The target is a heme-binding protein from Pyrobaculum.

Target sequence: MKILDAIRLGVEKAEAMGIRVAIAVVDLRGEVVAVYKMEGAYPFTPQVAYMKARAAAIFRRPTAELAERASQNLPLYLGLTIHADLIFGKGGLPTTEGGVGVSGGTGDQDEEVAREVAKALS

Starting minibinder sequence: DELDDILERLLDALDDLTDEAFDRALDIVDSARDAMEGADPDDVDIVIAYTKWRLERARRDNKADPDRYAANRRRAKRIARIFVAHLRLLR

Predicted starting complex, target first:
Amino acid sequence: MKILDAIRLGVEKAEAMGIRVAIAVVDLRGEVVAVYKMEGAYPFTPQVAYMKARAAAIFRRPTAELAERASQNLPLYLGLTIHADLIFGKGGLPTTEGGVGVSGGTGDQDEEVAREVAKALS
Amino acid sequence: DELDDILERLLDALDDLTDEAFDRALDIVDSARDAMEGADPDDVDIVIAYTKWRLERARRDNKADPDRYAANRRRAKRIARIFVAHLRLLR
Repeated sequence: MKILDAIRLGVEKAEAMGIRVAIAVVDLRGEVVAVYKMEGAYPFTPQVAYMKARAAAIFRRPTAELAERASQNLPLYLGLTIHADLIFGKGGLPTTEGGVGVSGGTGDQDEEVAREVAKALS
Repeated sequence: DELDDILERLLDALDDLTDEAFDRALDIVDSARDAMEGADPDDVDIVIAYTKWRLERARRDNKADPDRYAANRRRAKRIARIFVAHLRLLR
């Protein structure tokens, strides 16, 4: 129930921002706990949200930081994504029990929604 | 040379796919930080975290499908080789 309540708060944040997103929550292994796609969000947003959540959970860092590091050392970070279901796009945040990922808005918007979800899970 | 030694130790540990072998491999991966003092410590930590995550998945995959032992071992050893290749990119 805590997970579903956190996702609901994330959806409310996205609605207030005028965007349609998918929200994913994963555990510390990066395995799915829940994925929710808002009606009207683009078809691939659940997969992207999931892969952002996994990256944040595995590396214990915001995917915004991972994206910045990737821009400074592309061969290394590109190699980390191969066959691992990881995306380093902004919108992923670590939580104490795993990670959250959001996709569908801009990177900044996705991260704002992810912060709302992560706060509710803390 | 240090990275070649790390790779040899990892490949030796992963001749087995027991929990003890994987635990030894994870310890070797953690200790590799000592060979990377000139690199950005956050990038080294990220490569270590990635490698440990892949090794833990390889441990679970072997338990789930132990009949594929030779293939499972090849995958685990590939993770070790990729780890050292990543560390060389940071040097």

Every structure and every effect on binding described here is a computed prediction, not a measurement.

Trial 1: What do the binder swaps p.Asp45Glu and p.Tyr50Ala do?

Result: The modelled interaction gets much weaker, so the starting design remains the template, the best design so far. In it, both positions lie on helix 3, where Tyr50 rests against target Phe59 and Leu80 and Asp45 only grazes target Arg61. The variant cannot be placed reliably on the target. Alanine may leave the hydrophobic patch uncovered, though this trial does not separate the swaps.

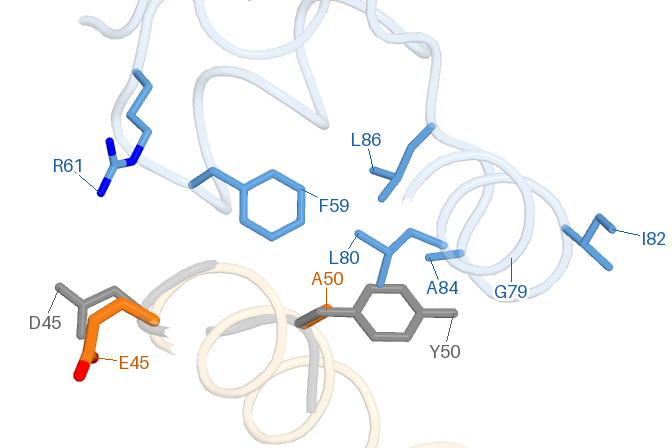
The swaps p.Tyr50Ala and p.Asp45Glu near target Phe59, Arg61 and Leu80, with old side chains gray, new ones orange and target residues blue. Each close-up shows one of several predicted models, with close polar atoms joined by dashes; the text follows the consensus of the predictions, so the two can differ.

Trial 2: How does the binder fare with p.Ile6Val, p.Tyr50Leu and p.Asn62Ala?

Result: Predicted binding is about the same, and the template stays. Leu50 keeps tyrosine's contacts with target Phe59 and Leu80 and adds target His83, which binder Arg54 and Ile82 now also meet. Position 6 on helix 1 and position 62 on helix 3 have no consistent contact with the target before or after.

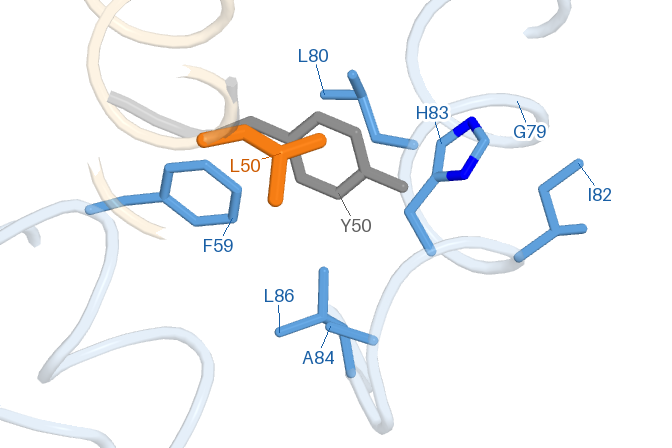
The swap p.Tyr50Leu beside target Phe59, Leu80 and His83.

Trial 3: What follows from p.Tyr50Phe with p.His86Phe?

Result: The modelled interaction holds roughly level, and neither swap is kept. Phe50 still lies against target Phe59 and Leu80 and also reaches His83 and Ala84. On binder helix 4, His86 touches target Leu76, while Phe86 extends to target Gly79, Leu80 and His83 as well. Binder Asp43 gains a contact with target Leu76 as binder Leu90 loses one. The broader packing brings no clear predicted benefit.

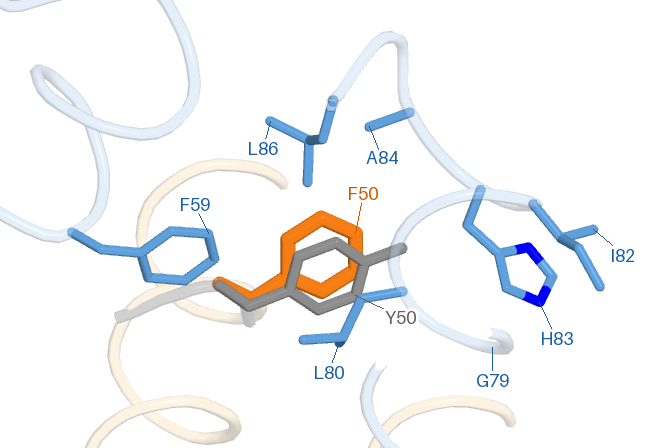
The swap p.Tyr50Phe with target Phe59, Leu80, His83 and Ala84.

Trial 4: What happens with p.Asp45Glu, p.Asn62His and p.His86Tyr?

Result: The set is predicted to impair binding and is dropped. In the template, His86 leans on target Leu76, Asp45 skims target Arg61, and Asn62 has no steady partner on the target. No dependable bound arrangement emerges for the variant, so its contacts cannot explain the loss.

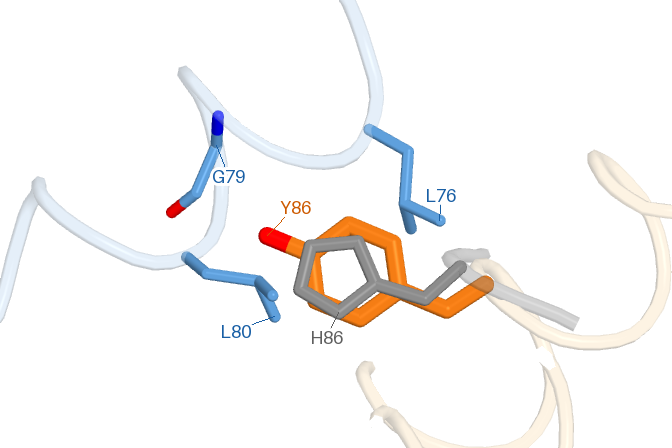
The swap p.His86Tyr near target Leu76, Gly79 and Leu80.

Trial 5: What does p.Tyr50Leu do alone?

Result: Predicted binding is essentially unchanged, and the template keeps tyrosine. Leucine again covers target Phe59 and Leu80 and reaches His83. Binder Ala49 now meets target Phe59, and binder Arg54 packs against target His83 and hydrogen-bonds to it. An aromatic ring therefore seems dispensable at position 50 when another side chain covers the patch.

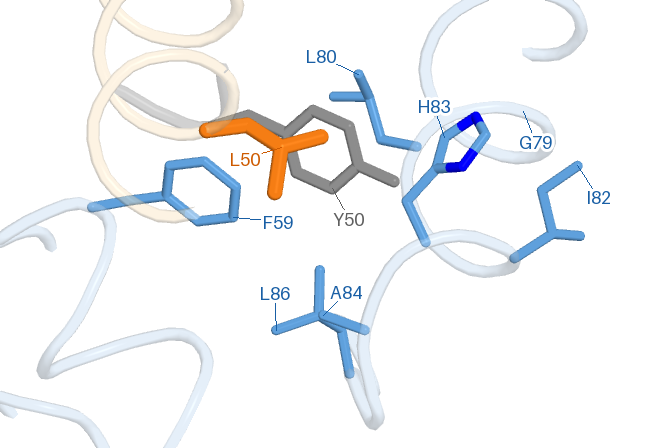
The swap p.Tyr50Leu among target Phe59, Leu80, His83 and Leu86.

Trial 6: How do p.Tyr50Phe, p.Asp61Glu and p.His86Phe work together?

Result: They leave the modelled interaction about where it is and are not carried forward. Both phenylalanines make the wider contacts seen in trial 3, while position 61 on helix 3 has no lasting target contact with either acid. Binder Arg54 and Ile82 pick up target His83, and binder Asp43 picks up target Leu76, but binder Asp42 stops packing against target Arg61.

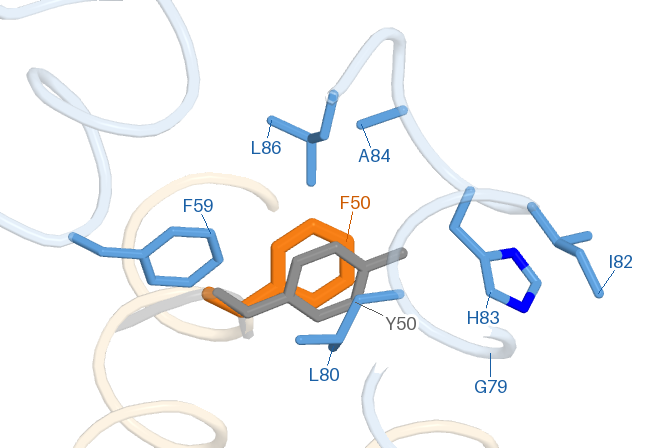
The swap p.Tyr50Phe alongside target Phe59, Leu80, His83 and Ala84.

Trial 7: What is the effect of p.Asp40Gly and p.Leu89Val?

Result: The modelled interaction gets weaker, and the template stands. Asp40, in a binder loop, forms a salt bridge with target Arg69, whereas Leu89 on helix 4 just brushes target Leu76. Glycine removes the charge and may loosen the loop, but the variant's placement is uncertain and valine could also be responsible.

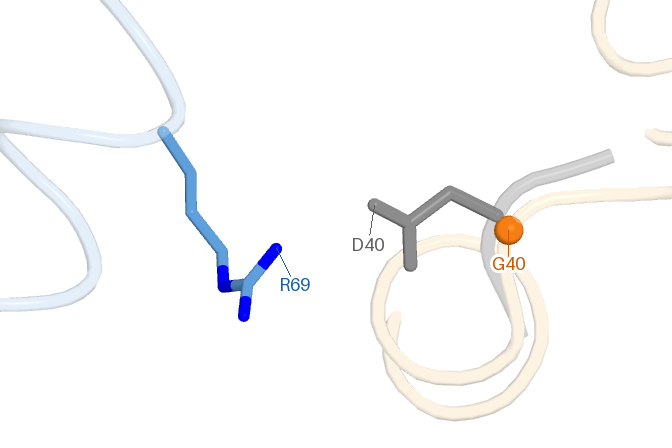
The swap p.Asp40Gly next to target Arg69.

Trial 8: What comes of p.Ile46Leu, p.Arg57Tyr and p.Arg60Lys?

Result: These helix 3 swaps are predicted to impair binding severely and are discarded. Template Ile46 fits against target Phe59, Arg61 and Tyr77. Binder Arg57 lies close to the like charge of target Arg54, and binder Arg60 touches the similarly positive target Arg29. Tyrosine removes one potentially repulsive charge, but it adds a bulky ring, and leucine changes the branching at a well-packed position. With no trustworthy model of the complex, the cause stays open.

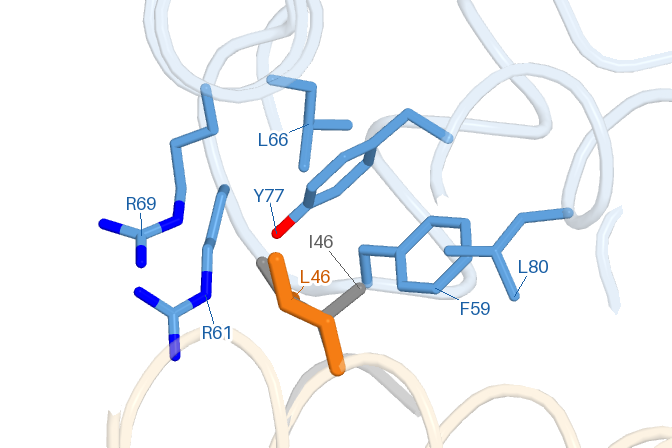
The swap p.Ile46Leu amid target Phe59, Arg61, Leu66 and Tyr77.

Trial 9: How does the binder respond to p.Leu89Met and p.Leu90Val?

Result: The modelled interaction gets much stronger, and this variant becomes the template. Where Leu89 hardly reaches target Leu76, Met89 lies against both Pro75 and Leu76 of the target and makes a backbone hydrogen bond to target Asn73. In the adjoining binder loop, Val90 trades leucine's packing on target Leu76 for light touches on that residue and target Asn73. Binder Asp43 also gains contact with target Leu76. Methionine's long, flexible side chain plausibly suits this nonpolar surface, although the gain belongs to the pair.

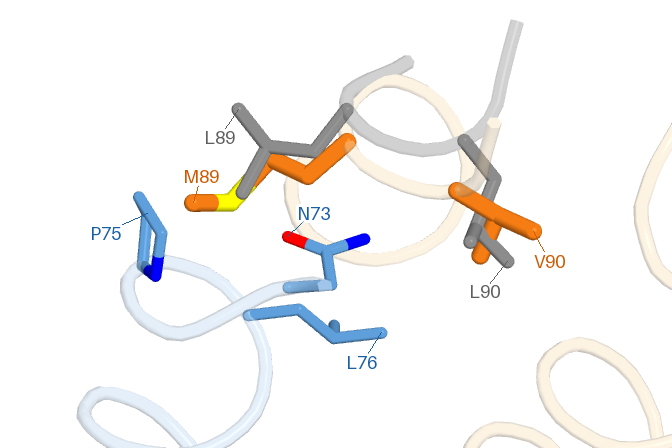
The swaps p.Leu89Met and p.Leu90Val beside target Asn73, Pro75 and Leu76.

Trial 10: What does p.Asp45Leu do?

Result: Predicted binding hardly moves, so Asp45 stays. Leucine, like aspartate, only grazes target Arg61, and binder Tyr50 loses a contact with target Leu86. The charge at this peripheral position appears to contribute little.

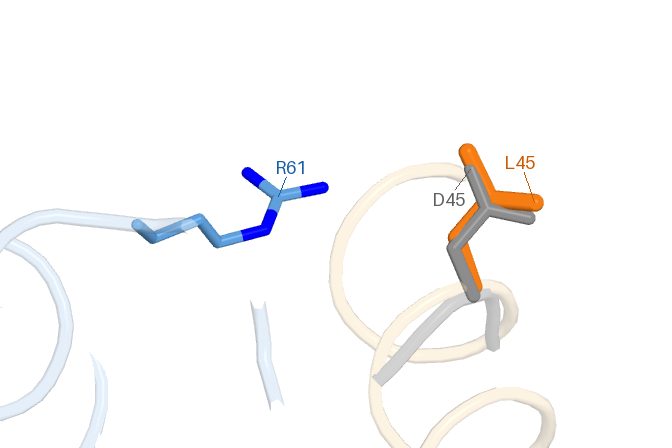
The swap p.Asp45Leu near target Arg61.

Trial 11: What happens with p.Met89Ala?

Result: The swap is predicted to impair binding, and the template retains methionine. Alanine gives up the packing on target Pro75 and Leu76 and the backbone hydrogen bond to target Asn73, which it now scarcely touches. Binder Val90 settles against target Leu76, while binder Tyr50 loses a hydrogen bond to the backbone of target Leu80. This single swap supports a role for the methionine side chain, perhaps partly in positioning its own backbone.

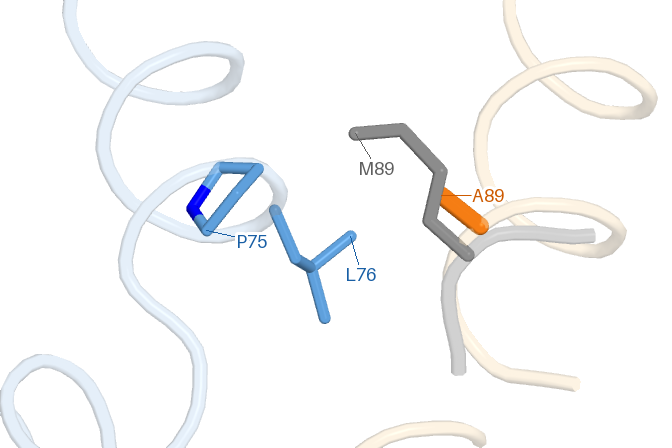
The swap p.Met89Ala with target Pro75 and Leu76.

Trial 12: What follows from p.Ile46Thr, p.Arg54Leu and p.Arg60Trp?

Result: The modelled interaction becomes far weaker, and none is kept. Thr46 still touches target Phe59 and Tyr77 and forms hydrogen bonds to target Arg61 and Tyr77, but lacks isoleucine's packing on that arginine. On helix 3, Leu54 loses arginine's contact with target His83, while Trp60 stays against target Arg29 without the like charge.

Binder Ala49 gains contact with target Phe59, but the salt bridge from binder Asp42 to target Arg69 disappears, as does the packing of binder Tyr50 on target Leu86 and of binder Trp53 on target Arg54. The new hydrogen bonds apparently cannot offset these scattered losses, which cannot be assigned to any one swap.

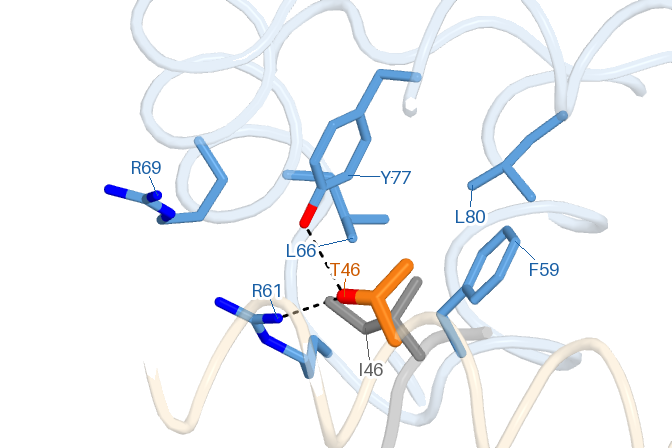
The swap p.Ile46Thr among target Phe59, Arg61, Arg69 and Tyr77.

Trial 13: How does the binder fare with p.Tyr50His?

Result: This swap is predicted to improve binding and enters the template. His50 preserves tyrosine's packing on target Phe59 and Leu80 and its hydrogen bond to the Leu80 backbone, while letting go of target Leu86. Binder Ile46 now reaches target Leu66, binder Arg54 hydrogen-bonds to the backbone of target Ile82, and binder Asp43 leaves target Leu76. A smaller ring that can still donate a hydrogen bond may let helix 3 seat better, a combination that neither leucine nor phenylalanine offers.

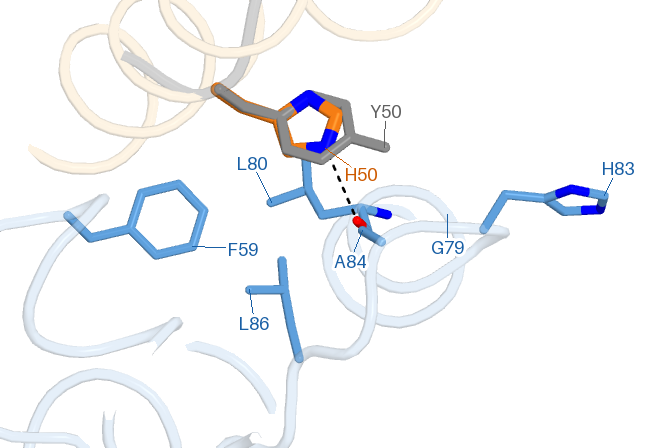
The swap p.Tyr50His beside target Phe59, Leu80 and Leu86.

Trial 14: What is the effect of p.Asp45Val, p.Ile46Lys and p.Arg91Asn?

Result: Predicted binding is greatly impaired, leaving the template as it is. There, Ile46 nestles among target Phe59, Arg61, Leu66 and Tyr77, Asp45 skims target Arg61, and the terminal Arg91 rests on target Asn73. Lysine would bring a positive charge into a largely hydrophobic site beside an arginine. That is a plausible cause, but the swaps come together and the variant has no reliable placement.

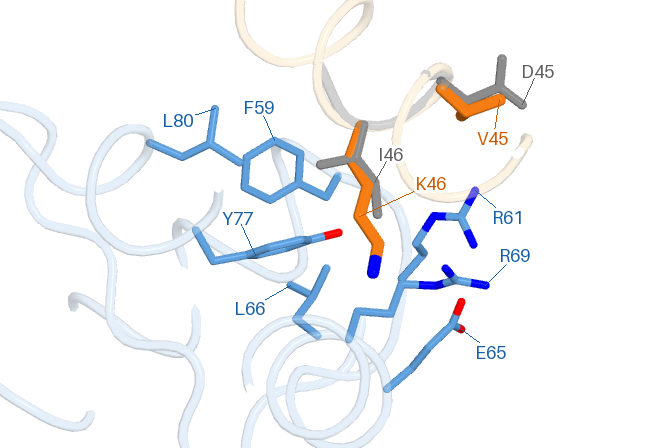
The swaps p.Ile46Lys and p.Asp45Val, overlaid on the template's pose, with target Phe59, Arg61, Leu66 and Tyr77.

Trial 15: What comes of p.Ala49Gly with p.Met89Ile?

Result: The modelled interaction weakens sharply, and the pair is set aside. Template Ala49 lightly touches target Ile58 and Phe59, while Met89 engages target Asn73, Pro75 and Leu76. Glycine could destabilize helix 3, and the shorter, branched isoleucine may lack methionine's reach. Both ideas are inferences, since how this variant would sit on the target is unclear.

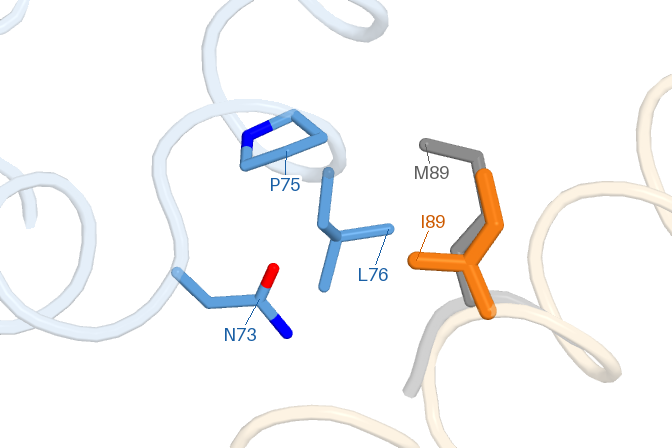
The swap p.Met89Ile near target Asn73, Pro75 and Leu76.

Trial 16: How do p.Asp45Glu, p.Arg54Lys and p.Ile82Thr work together?

Result: The modelled interaction gets stronger, and all three join the template. Glu45 grazes target Arg61 as aspartate does. Lys54 loses arginine's hydrogen bond to the backbone of target Ile82 and only brushes that residue and target His83. Binder position 82, on helix 4, has no steady target contact in either form. Binder Asp43 regains target Leu76, but the contacts do not readily explain the improvement.

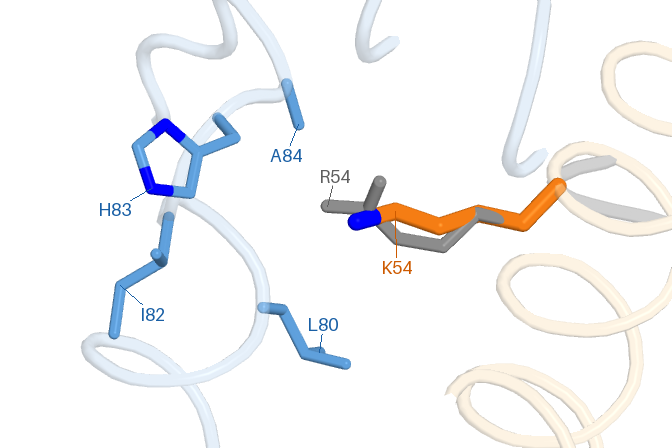
The binder swap p.Arg54Lys alongside target Leu80, Ile82, His83 and Ala84.

Which design comes out best overall?

The template from trial 16 does, with a modelled interaction much stronger than that of the starting design. It carries p.Asp45Glu, p.Tyr50His, p.Arg54Lys, p.Ile82Thr, p.Leu89Met and p.Leu90Val.

Final sequence: DELDDILERLLDALDDLTDEAFDRALDIVDSARDAMEGADPDDVEIVIAHTKWKLERARRDNKADPDRYAANRRRAKRIARTFVAHLRMVR

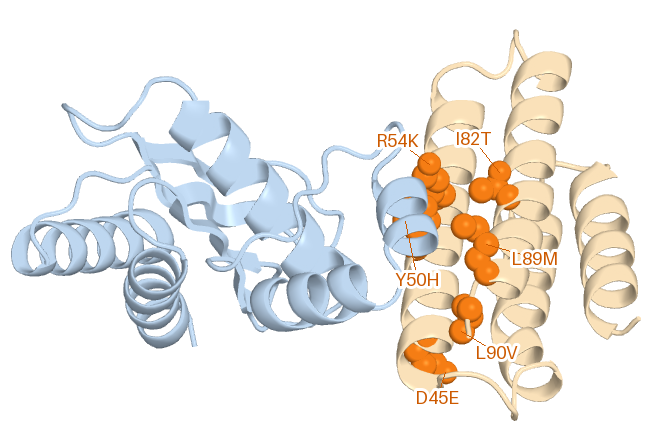
The whole final complex, with the target pale blue, the binder pale orange and side chains that differ from the start as orange spheres.

What does this target want from a binder?

The predictions favor hydrophobic packing bordered by acidic side chains. Binder Asp40, Asp42 and Asp43 form salt bridges with target Arg69, with Asp42 also pairing with target Arg61 and Asp43 hydrogen-bonding to target Tyr77. Along binder helix 3, Ile46 fits against target Phe59, Arg61 and Tyr77, and Val47 meets target Leu76. Binder Trp53 covers target Arg54, Ile58 and Ala84 and hydrogen-bonds to the backbone of target Arg29. Of these binder positions, only 40 and 46 are varied, so the case for the others rests on modelled contacts alone.

The clearest preferences are at binder positions 50 and 89. At 50, the predictions favor histidine, a compact ring that packs against target Phe59 and Leu80 and can bond to the backbone, while tyrosine, leucine and phenylalanine appear roughly equivalent to one another. At 89, they favor methionine, which is long enough to lie across target Pro75 and Leu76, with binder His86 nearby covering target Leu76 and Leu80.

They argue against alanine at 89 and, less directly because the swaps come in combinations, against valine or isoleucine there, alanine at 50, glycine at 40 or 49, and leucine, threonine or lysine at 46. Extra contacts alone are a poor guide, since the wider packing of phenylalanines at 50 and 86 leaves predicted binding about the same.